# Antibody substitutions at the interface with a DUF2489 domain-containing protein

Target, a DUF2489 domain-containing protein from Paenibacillaceae: MTDMDQNNIEEAIKVLEDMITERIPIHLGCHLLSAMHHSGNELIWYDFDEYYYDLSDIPLPGEYELWNQEALKIKLKKLEENKESVLSMAKKMLDEIKGL

Starting antibody Fv: VH: QVQLLESGGKLVKPGGSLRLSCAASGFTFSDYNMIWIRQAPGKGLEWISYISKSGDTKIYADSLMGRFTISRDNAKNSLYLQMNSLRTEDTAVYYCAREQEVEVGDVPIWAGIDHWGQGTLVTVSS VL: DIVMTQSPLSLPVTPGEPASISCRSSQSLLFSGGLNYLEWYLQKPGQSPQLLIYLASNRFSGVPDRFSGSGSGTDFTLKISRVEAEDAGVYYCMQDMHFPLTFGGGTKVEIK

Computed backbone of the complex, before any changes:
């Protein structure tokens, strides 16, 4: 494991904690996690990558004003409907990274 | 005008229980993450508990050893701290506090504690 | 837990002189993209703490421009360019990178 892999793990912990504690929007957390380099040997990252792909069409907060507002409401409703599942996955990922 | 008003601090004997309240006004309470912080007489600041804006996530300092419970009632704009099995080392001023939301590059980020109540004194003594 | 260490513990200052307070963390507070999760608070005698600086270098609304924060990673500094009598009190740094949230031990600024 390289120094870059170790830095990604520490940043993943921060992002996961912020999602769970409501300190960042959960779809922003998902976007940040998707951009992180990971080994691909860990099953939890496989589950995340597959799950996030289904949510990747939801605009990030900085893009909201660029969207038709009725279309945005539909995408944000999809986000709300998946909120519990996303947070359940985040808690599981955090536990596995911390060895809990 | 943001206001946080703590109440419920008083003298209690060791082993006793006490419930602190914090009344919030001047802002949309349900939009904000909230924090309890304490300060023993003549000592520094100690974070003790955090509750997310929805109330779904609650975090406690390990030093509390499960004796305290944070809760909120967003309909009543109120934050609470239930304190059980009180010890003399719990003697402190207890502050109700609000976490700050800021935008960095159009991204909302939670950082810092922008409003503190006046505090309520809890004294645990025989 | 991230340990926050402040220095000095006590800082007597003549009015009009600059002051500098150091805060060091046991782990990096730098998140990718340049955010340092470090805040500074002032607790004036008999008052609740008040926010001065957030995210290492941003002045909170209403804080005079004589206050400035700097640093990155594990080493942070609060500077007061010209100390005034109303600046007396105890200054605390705090990290909010990870739970538990942790404060430095405080620096008491006294006006001589």
């Amino acid at each position: 494991m390289t120094d870059m892999d170790q830095n990604n793990i520490e940043e993943a912990i921060k992002v996961l904690e912020d999602m769970i504690t409501e300190r960042i929007p959960i779809h922003l957390g998902c976007h940040l996690l998707s951009a992180m380099h990971h080994s691909g040997n860990e099953l939890i990252w496989y589950d995340f990558d597959e799950y996030y792909y289904d949510l990747s069409d939801i605009p990030l907060p900085g893009e909201y004003e660029l969207w038709n507002q009725e279309a945005l409401k539909i995408k944000l409703k999809k986000l709300e409907e998946n909120k519990e599942s996303v947070l359940s996955m985040a808690k599981k990922m955090l536990d596995e990274i911390k060895g809990l | 005008q943001v206001q946080l008003l703590e109440s419920g601090g008083k003298l209690v004997k060791p082993g006793g229980s006490l419930r602190l309240s914090c009344a919030a006004s001047g802002f949309t309470f349900s939009d904000y993450n909230m924090i309890w912080i304490r300060q023993a007489p003549g000592k520094g600041l100690e974070w003790i508990s955090y509750i997310s804006k929805s109330g779904d996530t609650k975090i406690y300092a390990d030093s509390l050893m499960g004796r305290f419970t944070i809760s909120r009632d967003n309909a009543k704009n109120s934050l609470y701290l239930q304190m059980n099995s009180l010890r003399t080392e719990d003697t402190a001023v207890y502050y109700c506090a609000r976490e700050q939301e800021v935008e960095v590059g159009d991204v909302p980020i939670w950082a810092g504690i922008d409003h503190w109540g006046q505090g309520t004194l809890v004294t645990v003594s025989s | 837990d991230i340990v926050m260490t402040q220095s000095p513990l006590s800082l007597p200052v003549t009015p009009g002189e600059p002051a500098s307070i150091s805060c060091r963390s046991s782990q990096s507070l730098l998140f990718s993209g340049g955010l340092n999760y470090l805040e500074w608070y002032l607790q004036k005698p008999g008052q609740s703490p008040q926010l001065l600086i957030y995210l290492a270098s941003n002045r909170f609304s209403g804080v005079p421009d004589r206050f400035s924060g700097s640093g990155s990673g594990t080493d942070f500094t609060l500077k007061i360019s010209r100390v005034e009598a109303e600046d007396a009190g105890v200054y605390y740094c705090m990290q909010d990178m990870h739970f538990p949230l942790t404060f430095g031990g405080g620096t008491k600024v006294e006006i001589k």

All structures and affinity changes described here are computed predictions, not laboratory measurements. Numbering is sequential along each chain. Antibody residues are marked VH or VL, and unmarked residues belong to the target.

The site centers on a helix bearing Glu11, Lys14, Glu17 and Thr21, and the following loop, which carries Glu22 and Arg23. VL covers the helix around Lys14, VH CDR-H2 meets Thr21 and Glu22, and both chains surround Arg23. Each variant is built on and compared with the working design, initially the starting Fv.

## 1. VH Ser52His + Thr57Ile + Ile59His and VL Phe31Asp

Predicted affinity falls sharply, and the complex cannot be modelled reliably. The substitutions remove the VH Ser52 hydroxyl that bonds to Glu22 and the VL Phe31 ring that lies against Glu11, Lys14 and Val15. An aspartate near Glu11 may also be repelled, but individual effects cannot be separated.

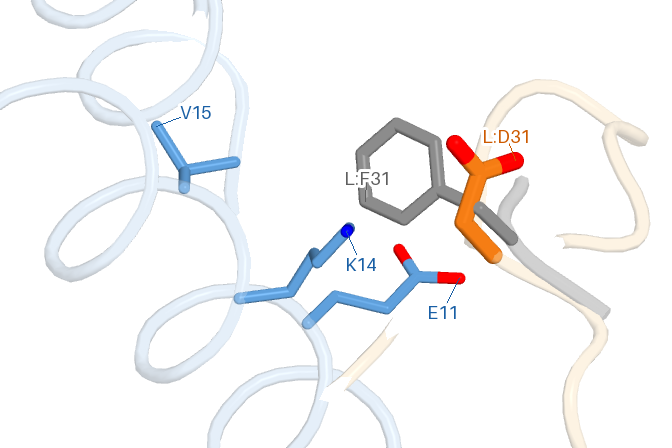
VL Phe31Asp overlaid on the earlier pose near Glu11, Lys14 and Val15, with the old side chain gray, the new one orange and target residues blue. Here and below, any dashes link polar atoms that lie close in one sampled model; the text counts only contacts that most of the models share.

## 2. VH Tyr50Lys + Ser52Arg + Ser54Gly and VL Phe31Tyr

This variant shows a large fall in predicted affinity and has no dependable pose. In the working design, VH Tyr50 bonds to the Thr21 backbone and rests against Arg23, while VH Ser52 and Ser54 bond to Glu22. Losing these hydroxyls and placing a lysine near Arg23 could outweigh any attraction to Glu22.

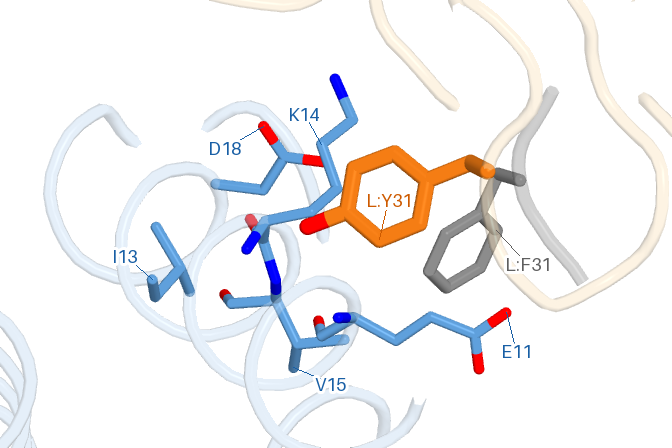
VL Phe31Tyr overlaid on the earlier pose near Glu11, Lys14, Val15 and Asp18.

## 3. VL Tyr37His + Asp96His

Predicted affinity drops steeply, leaving the binding mode uncertain. VL Tyr37 originally lies against Lys14, and VL Asp96 forms a salt bridge with Arg23. Histidine at VL 96 removes that charge and adds a ring, which may fit poorly beside two basic residues.

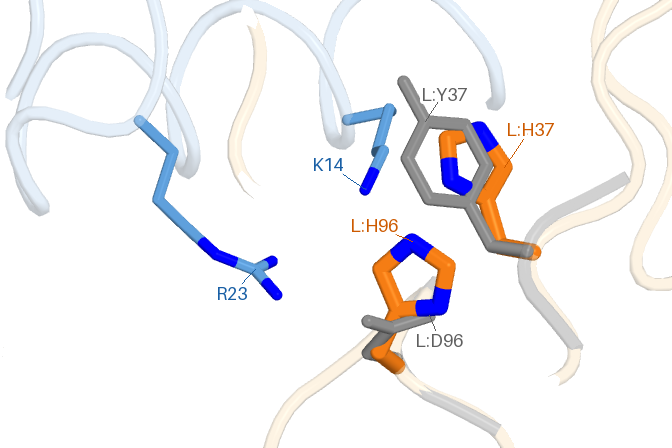
VL Tyr37His + Asp96His overlaid on the earlier pose near Lys14 and Arg23.

## 4. VH Thr57Ala and VL Met97Tyr

Predicted affinity rises, and this variant becomes the working design. VH Ala57 gives up the threonine's hydrogen bond to the Ile20 backbone but still touches Thr21, where VH Ile59 now packs too. VL Tyr97 keeps the methionine's backbone hydrogen bond and packing with Lys14, while neighboring VL His98 gains a hydrogen bond to Glu10 and contact with Ile13. A better fit along the helix may offset the loss of contacts from VH Lys53 to Glu22 and VL Asp96 to Lys14, though neither substitution is tested alone.

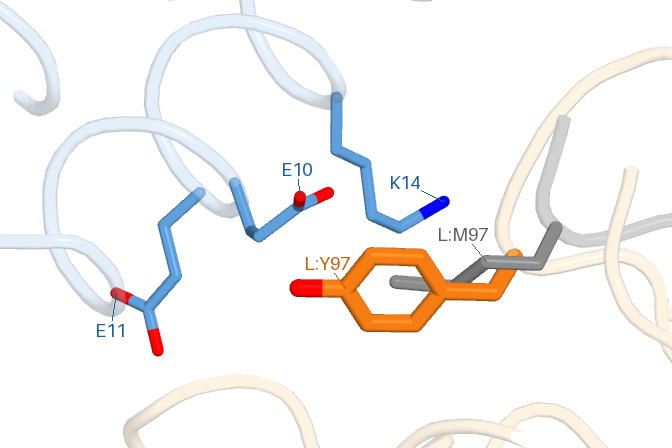
VL Met97Tyr near Glu10, Glu11 and Lys14.

## 5. VH Glu103Gln + Ala111Ser

Predicted affinity is essentially unchanged. Neither CDR-H3 position contacts the target consistently before or after substitution, which probably explains the tolerance.

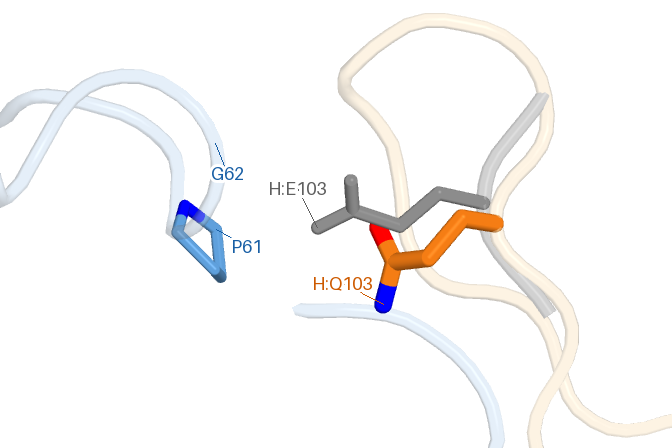
VH Glu103Gln near Pro61 and Gly62.

## 6. VH Glu103Gln + Asp106Pro

The pair leaves predicted affinity about level. VH Pro106 rests on Leu60, whereas the aspartate only grazes Gly62. This extra nonpolar contact at the edge of the site appears to add little.

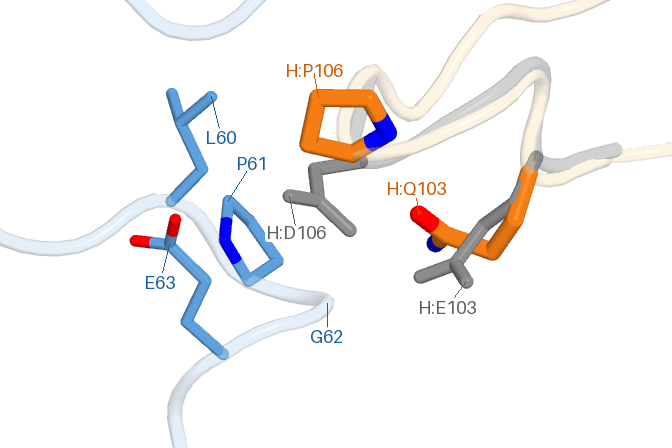
VH Glu103Gln + Asp106Pro near Leu60, Pro61, Gly62 and Glu63.

## 7. VH Tyr50Lys + Ile59Val + Glu103Asp and VL Tyr37Ser

A sharp fall in predicted affinity follows, with no reliable model of the complex. Side chains that cover Thr21 and Lys14 shrink, and a lysine again replaces the VH Tyr50 ring beside Arg23. Sharing that substitution with variant 2 makes it a plausible, though unisolated, cause.

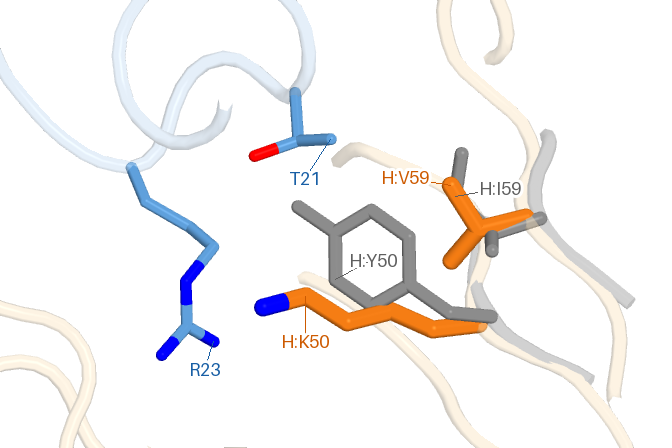
VH Tyr50Lys + Ile59Val overlaid on the earlier pose near Thr21 and Arg23.

## 8. VH Asp56Glu + Asp106Thr

Predicted affinity holds steady. VH Glu56 reaches Lys83 for a salt bridge but, like the aspartate, remains close to the negatively charged Glu22. VH Thr106 only brushes Leu60, Gly62 and Glu63.

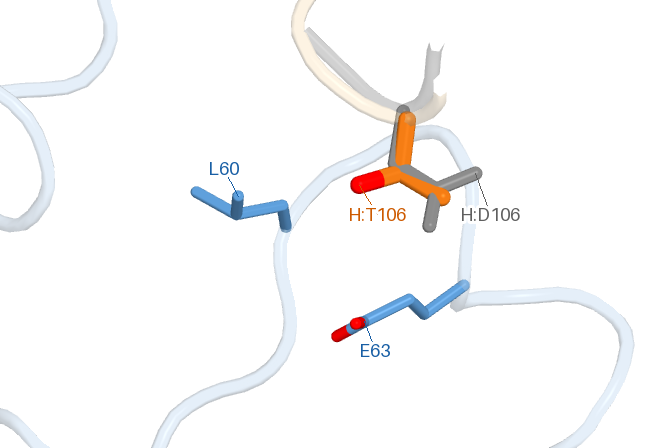
VH Asp106Thr near Leu60 and Glu63.

## 9. VH Glu103Asp and VL Tyr97Asp

Predicted affinity falls. VL Asp97 retains the contacts with Lys14 and adds a salt bridge, but VL His98 loses its hydrogen bond to Glu10. Since VH 103 stays clear of the target, VL 97 is the likelier cause, perhaps because nearby Glu10 and Glu11 disfavor another acid.

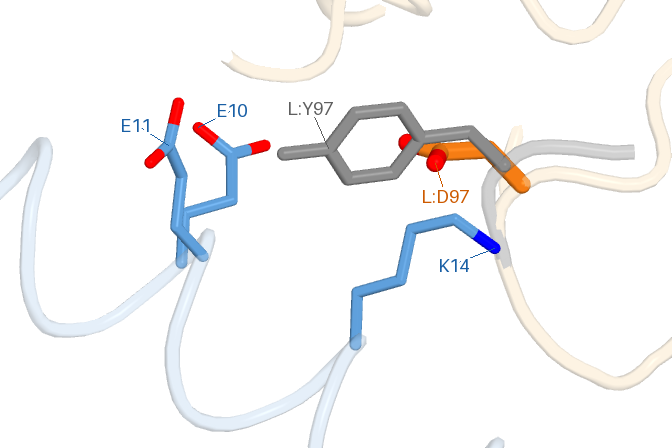
VL Tyr97Asp near Glu10, Glu11 and Lys14.

## 10. VH Ser54Arg and VL Phe31Pro

The variant loses much of its predicted affinity, and its pose is unresolved. VH Ser54 no longer offers a hydroxyl to Glu22, and the VL Phe31 ring is gone from the helix. Proline has less reach and may also distort CDR-L1.

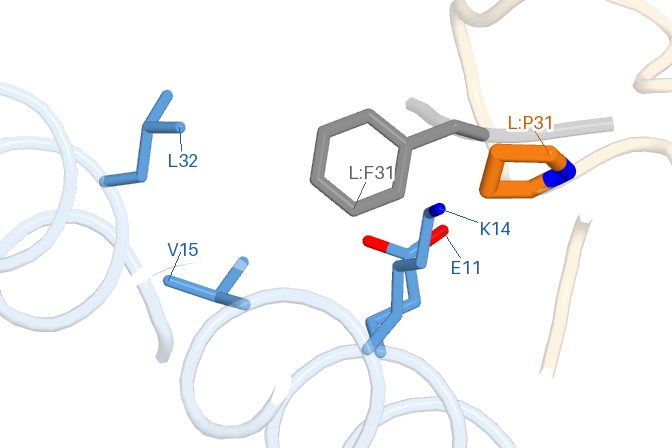
VL Phe31Pro overlaid on the earlier pose near Glu11, Lys14, Val15 and Leu32.

## 11. VH Ala57Val + Ile59Trp

Predicted affinity declines. Both larger side chains keep contact with Thr21, with VH Val57 extending to Glu22 and VH Trp59 to Glu17. Nonpolar bulk against these carboxylates may hinder their hydration without supplying a compensating bond.

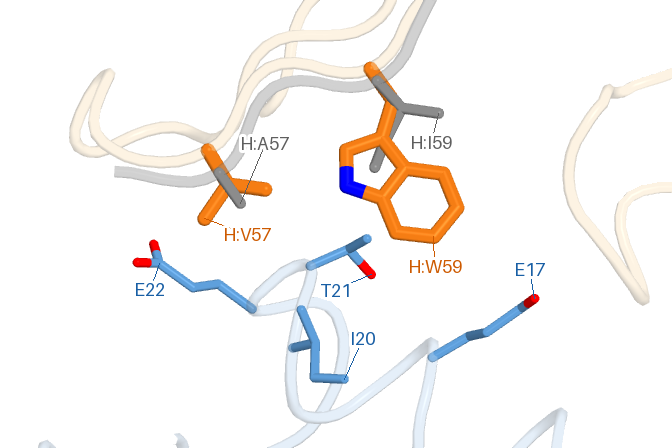
VH Ala57Val + Ile59Trp near Glu17, Ile20, Thr21 and Glu22.

## 12. VH Asp56Ala and VL Tyr37Val

There is no clear change in predicted affinity. VH Ala56 removes a like charge beside Glu22, while VL Val37 gives up most of the tyrosine's contact with Lys14. Elsewhere, VH Trp110 gains hydrogen bonding to Arg23 and VH Pro108 meets Leu28, so gains and losses may cancel.

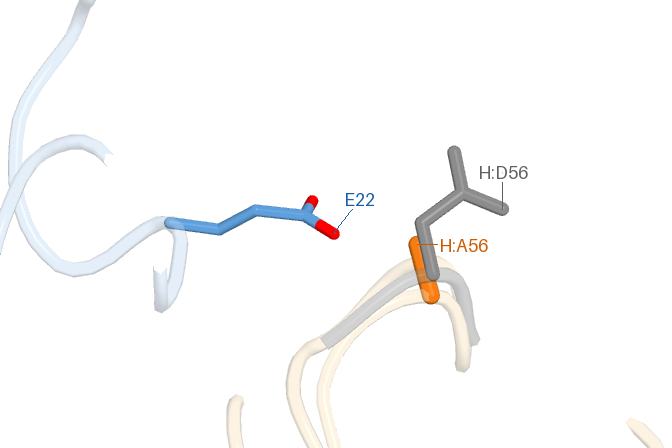
VH Asp56Ala near Glu22.

## 13. VL Gln27Tyr + Phe31Lys + Ser32Tyr + Tyr97Val

These substitutions lower predicted affinity. VL Tyr27 packs against Glu10, and VL Tyr32 spreads over Lys14, Val15, Ile24 and Leu32 and bonds to Asp18. However, VL Lys31 keeps only the like-charged Lys14 of the phenylalanine's partners. VL Val97 still contacts Lys14, but the bond from VL His98 to Glu10 disappears, as in variant 9. The added rings apparently do not make up for these losses.

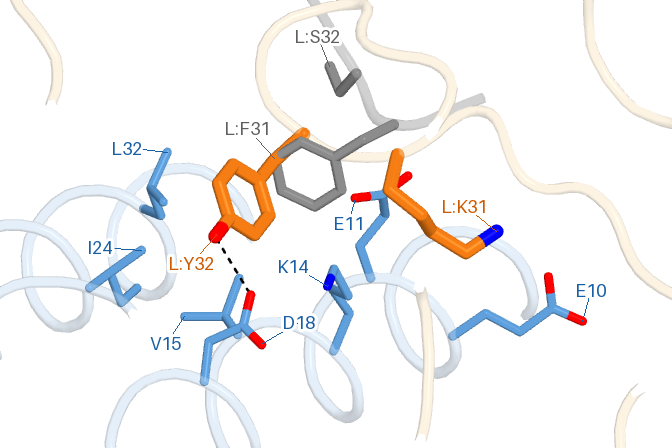
VL Phe31Lys + Ser32Tyr near Glu11, Lys14, Val15, Asp18, Ile24 and Leu32.

## 14. VH Glu99Asp and VL Asp96Thr

Predicted affinity stays about the same. The shorter VH Asp99 preserves the salt bridge to Arg23. VL Thr96 keeps the backbone hydrogen bond to Arg23 and adds one to Lys14, suggesting that this position does not require a charge.

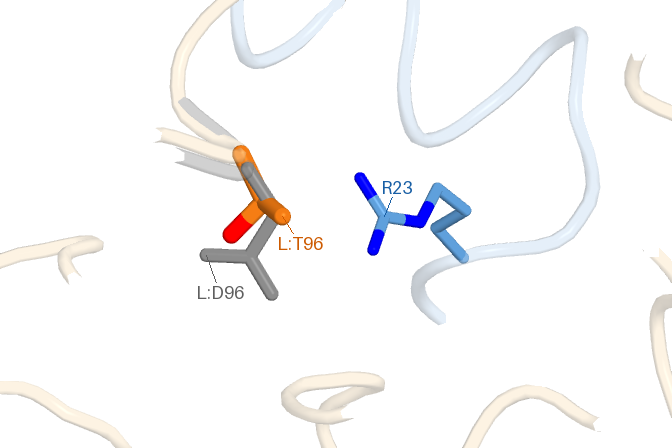
VL Asp96Thr near Arg23.

## 15. VH Glu103Gln + Ile109Phe + Ala111Ser and VL Leu101Asp

Predicted affinity rises, and the working design takes on all four substitutions. Two previously noncontacting positions engage the target: VH Phe109 packs against the hydrophobic Ile24, and VL Asp101 forms a salt bridge with Arg23. VH Asn33 and Lys53 also gain hydrogen bonds to the Glu22 backbone, although VL His98 loses one to Glu17. The other two substitutions are neutral together in variant 5, so VH Phe109, VL Asp101 or both probably account for the gain.

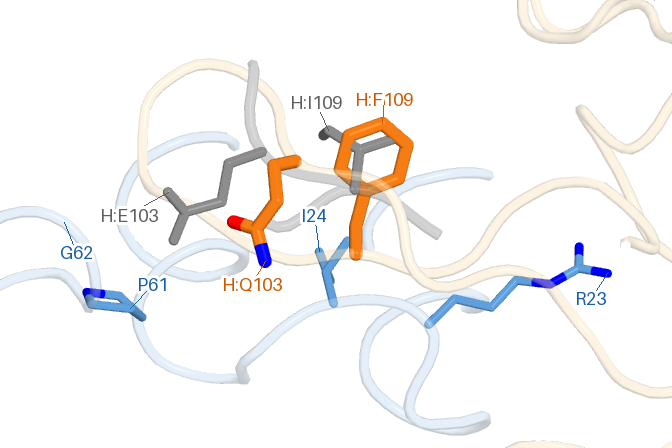
VH Glu103Gln + Ile109Phe near Arg23, Ile24, Pro61 and Gly62.

## 16. VH Gly55Pro + Asp106Ala + Phe109Leu and VL Ser32Thr

The combination makes little difference to predicted affinity. VH Pro55 does not engage the target, VH Ala106 still touches Gly62, and VL Thr32 preserves the serine's hydrogen bonds to Glu11. VH Leu109 only skims Ile24, a loss possibly balanced by a new salt bridge from VH Lys53 to Glu22.

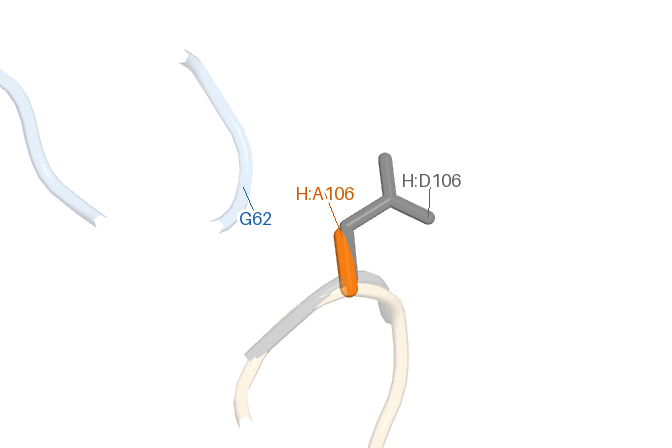
VH Asp106Ala near Gly62.

## 17. VH Asp106Trp and VL Tyr37Asp

Here predicted affinity falls. VH Trp106 loses the packing against Gly62 and scarcely reaches Leu60 and Glu63. VL Asp37 trades ring contact with Lys14 for a salt bridge, while VL Phe31 and Ser32 each lose a contact with Glu11. The new ion pair may come at the cost of CDR-L1 fit.

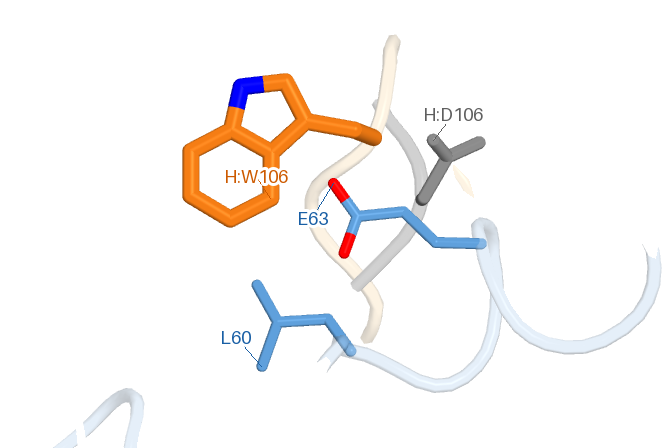
VH Asp106Trp near Leu60 and Glu63, with the earlier binder overlaid on the new pose.

## 18. VH Asn33Tyr + Phe109Met

Predicted affinity falls sharply. VH Tyr33 keeps a hydrogen bond to the Glu22 backbone and adds contacts with Arg23, but VH Lys53 loses its hold on Glu22 and VH Glu99 no longer packs against Arg23. VH Met109 also leaves Ile24. Because reduced contact there is tolerated in variant 16, crowding by the tyrosine is the likelier explanation.

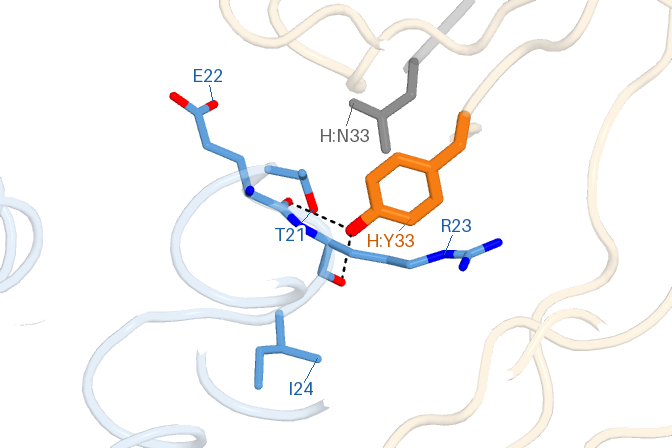
VH Asn33Tyr near Thr21, Glu22, Arg23 and Ile24.

## Final design and target preferences

Variant 15 is the best design overall, combining VH Thr57Ala + Glu103Gln + Ile109Phe + Ala111Ser with VL Met97Tyr + Leu101Asp. Its predicted affinity exceeds that of the starting Fv, and its interface is modelled with moderate confidence.

Final Fv: VH: QVQLLESGGKLVKPGGSLRLSCAASGFTFSDYNMIWIRQAPGKGLEWISYISKSGDAKIYADSLMGRFTISRDNAKNSLYLQMNSLRTEDTAVYYCAREQEVQVGDVPFWSGIDHWGQGTLVTVSS VL: DIVMTQSPLSLPVTPGEPASISCRSSQSLLFSGGLNYLEWYLQKPGQSPQLLIYLASNRFSGVPDRFSGSGSGTDFTLKISRVEAEDAGVYYCMQDYHFPDTFGGGTKVEIK

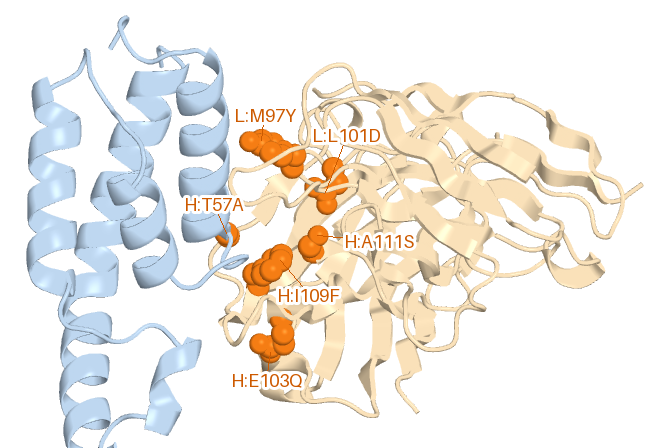
The final complex, with the target pale blue, the antibody pale orange and side chains that differ from the start as orange spheres.

The predictions favor enclosing Arg23 with acids at VH 99 and VL 101 and aromatic rings at VH 50, VH 110 and VL 99. Glu22 is best matched by compact hydrogen-bonding side chains at VH 33, 52 and 54, and Thr21 by alanine and isoleucine at VH 57 and 59. Phenylalanine at VH 109 covers Ile24 but appears replaceable by leucine. Along the helix, the favored set is VL Phe31, a small hydroxyl at VL 32 for Glu11, and VL Tyr97 beside Lys14, with VL His98 reaching Glu10.

Mostly on evidence from combined substitutions, the predictions argue against lysine at VH 50, replacing VL Phe31, and added bulk at VH 33, 52, 54, 57 or 59. They also disfavor acids at VL 37 or 97, even though these pair with Lys14. Changes at VH 56, 103 and 106 offer little predicted benefit.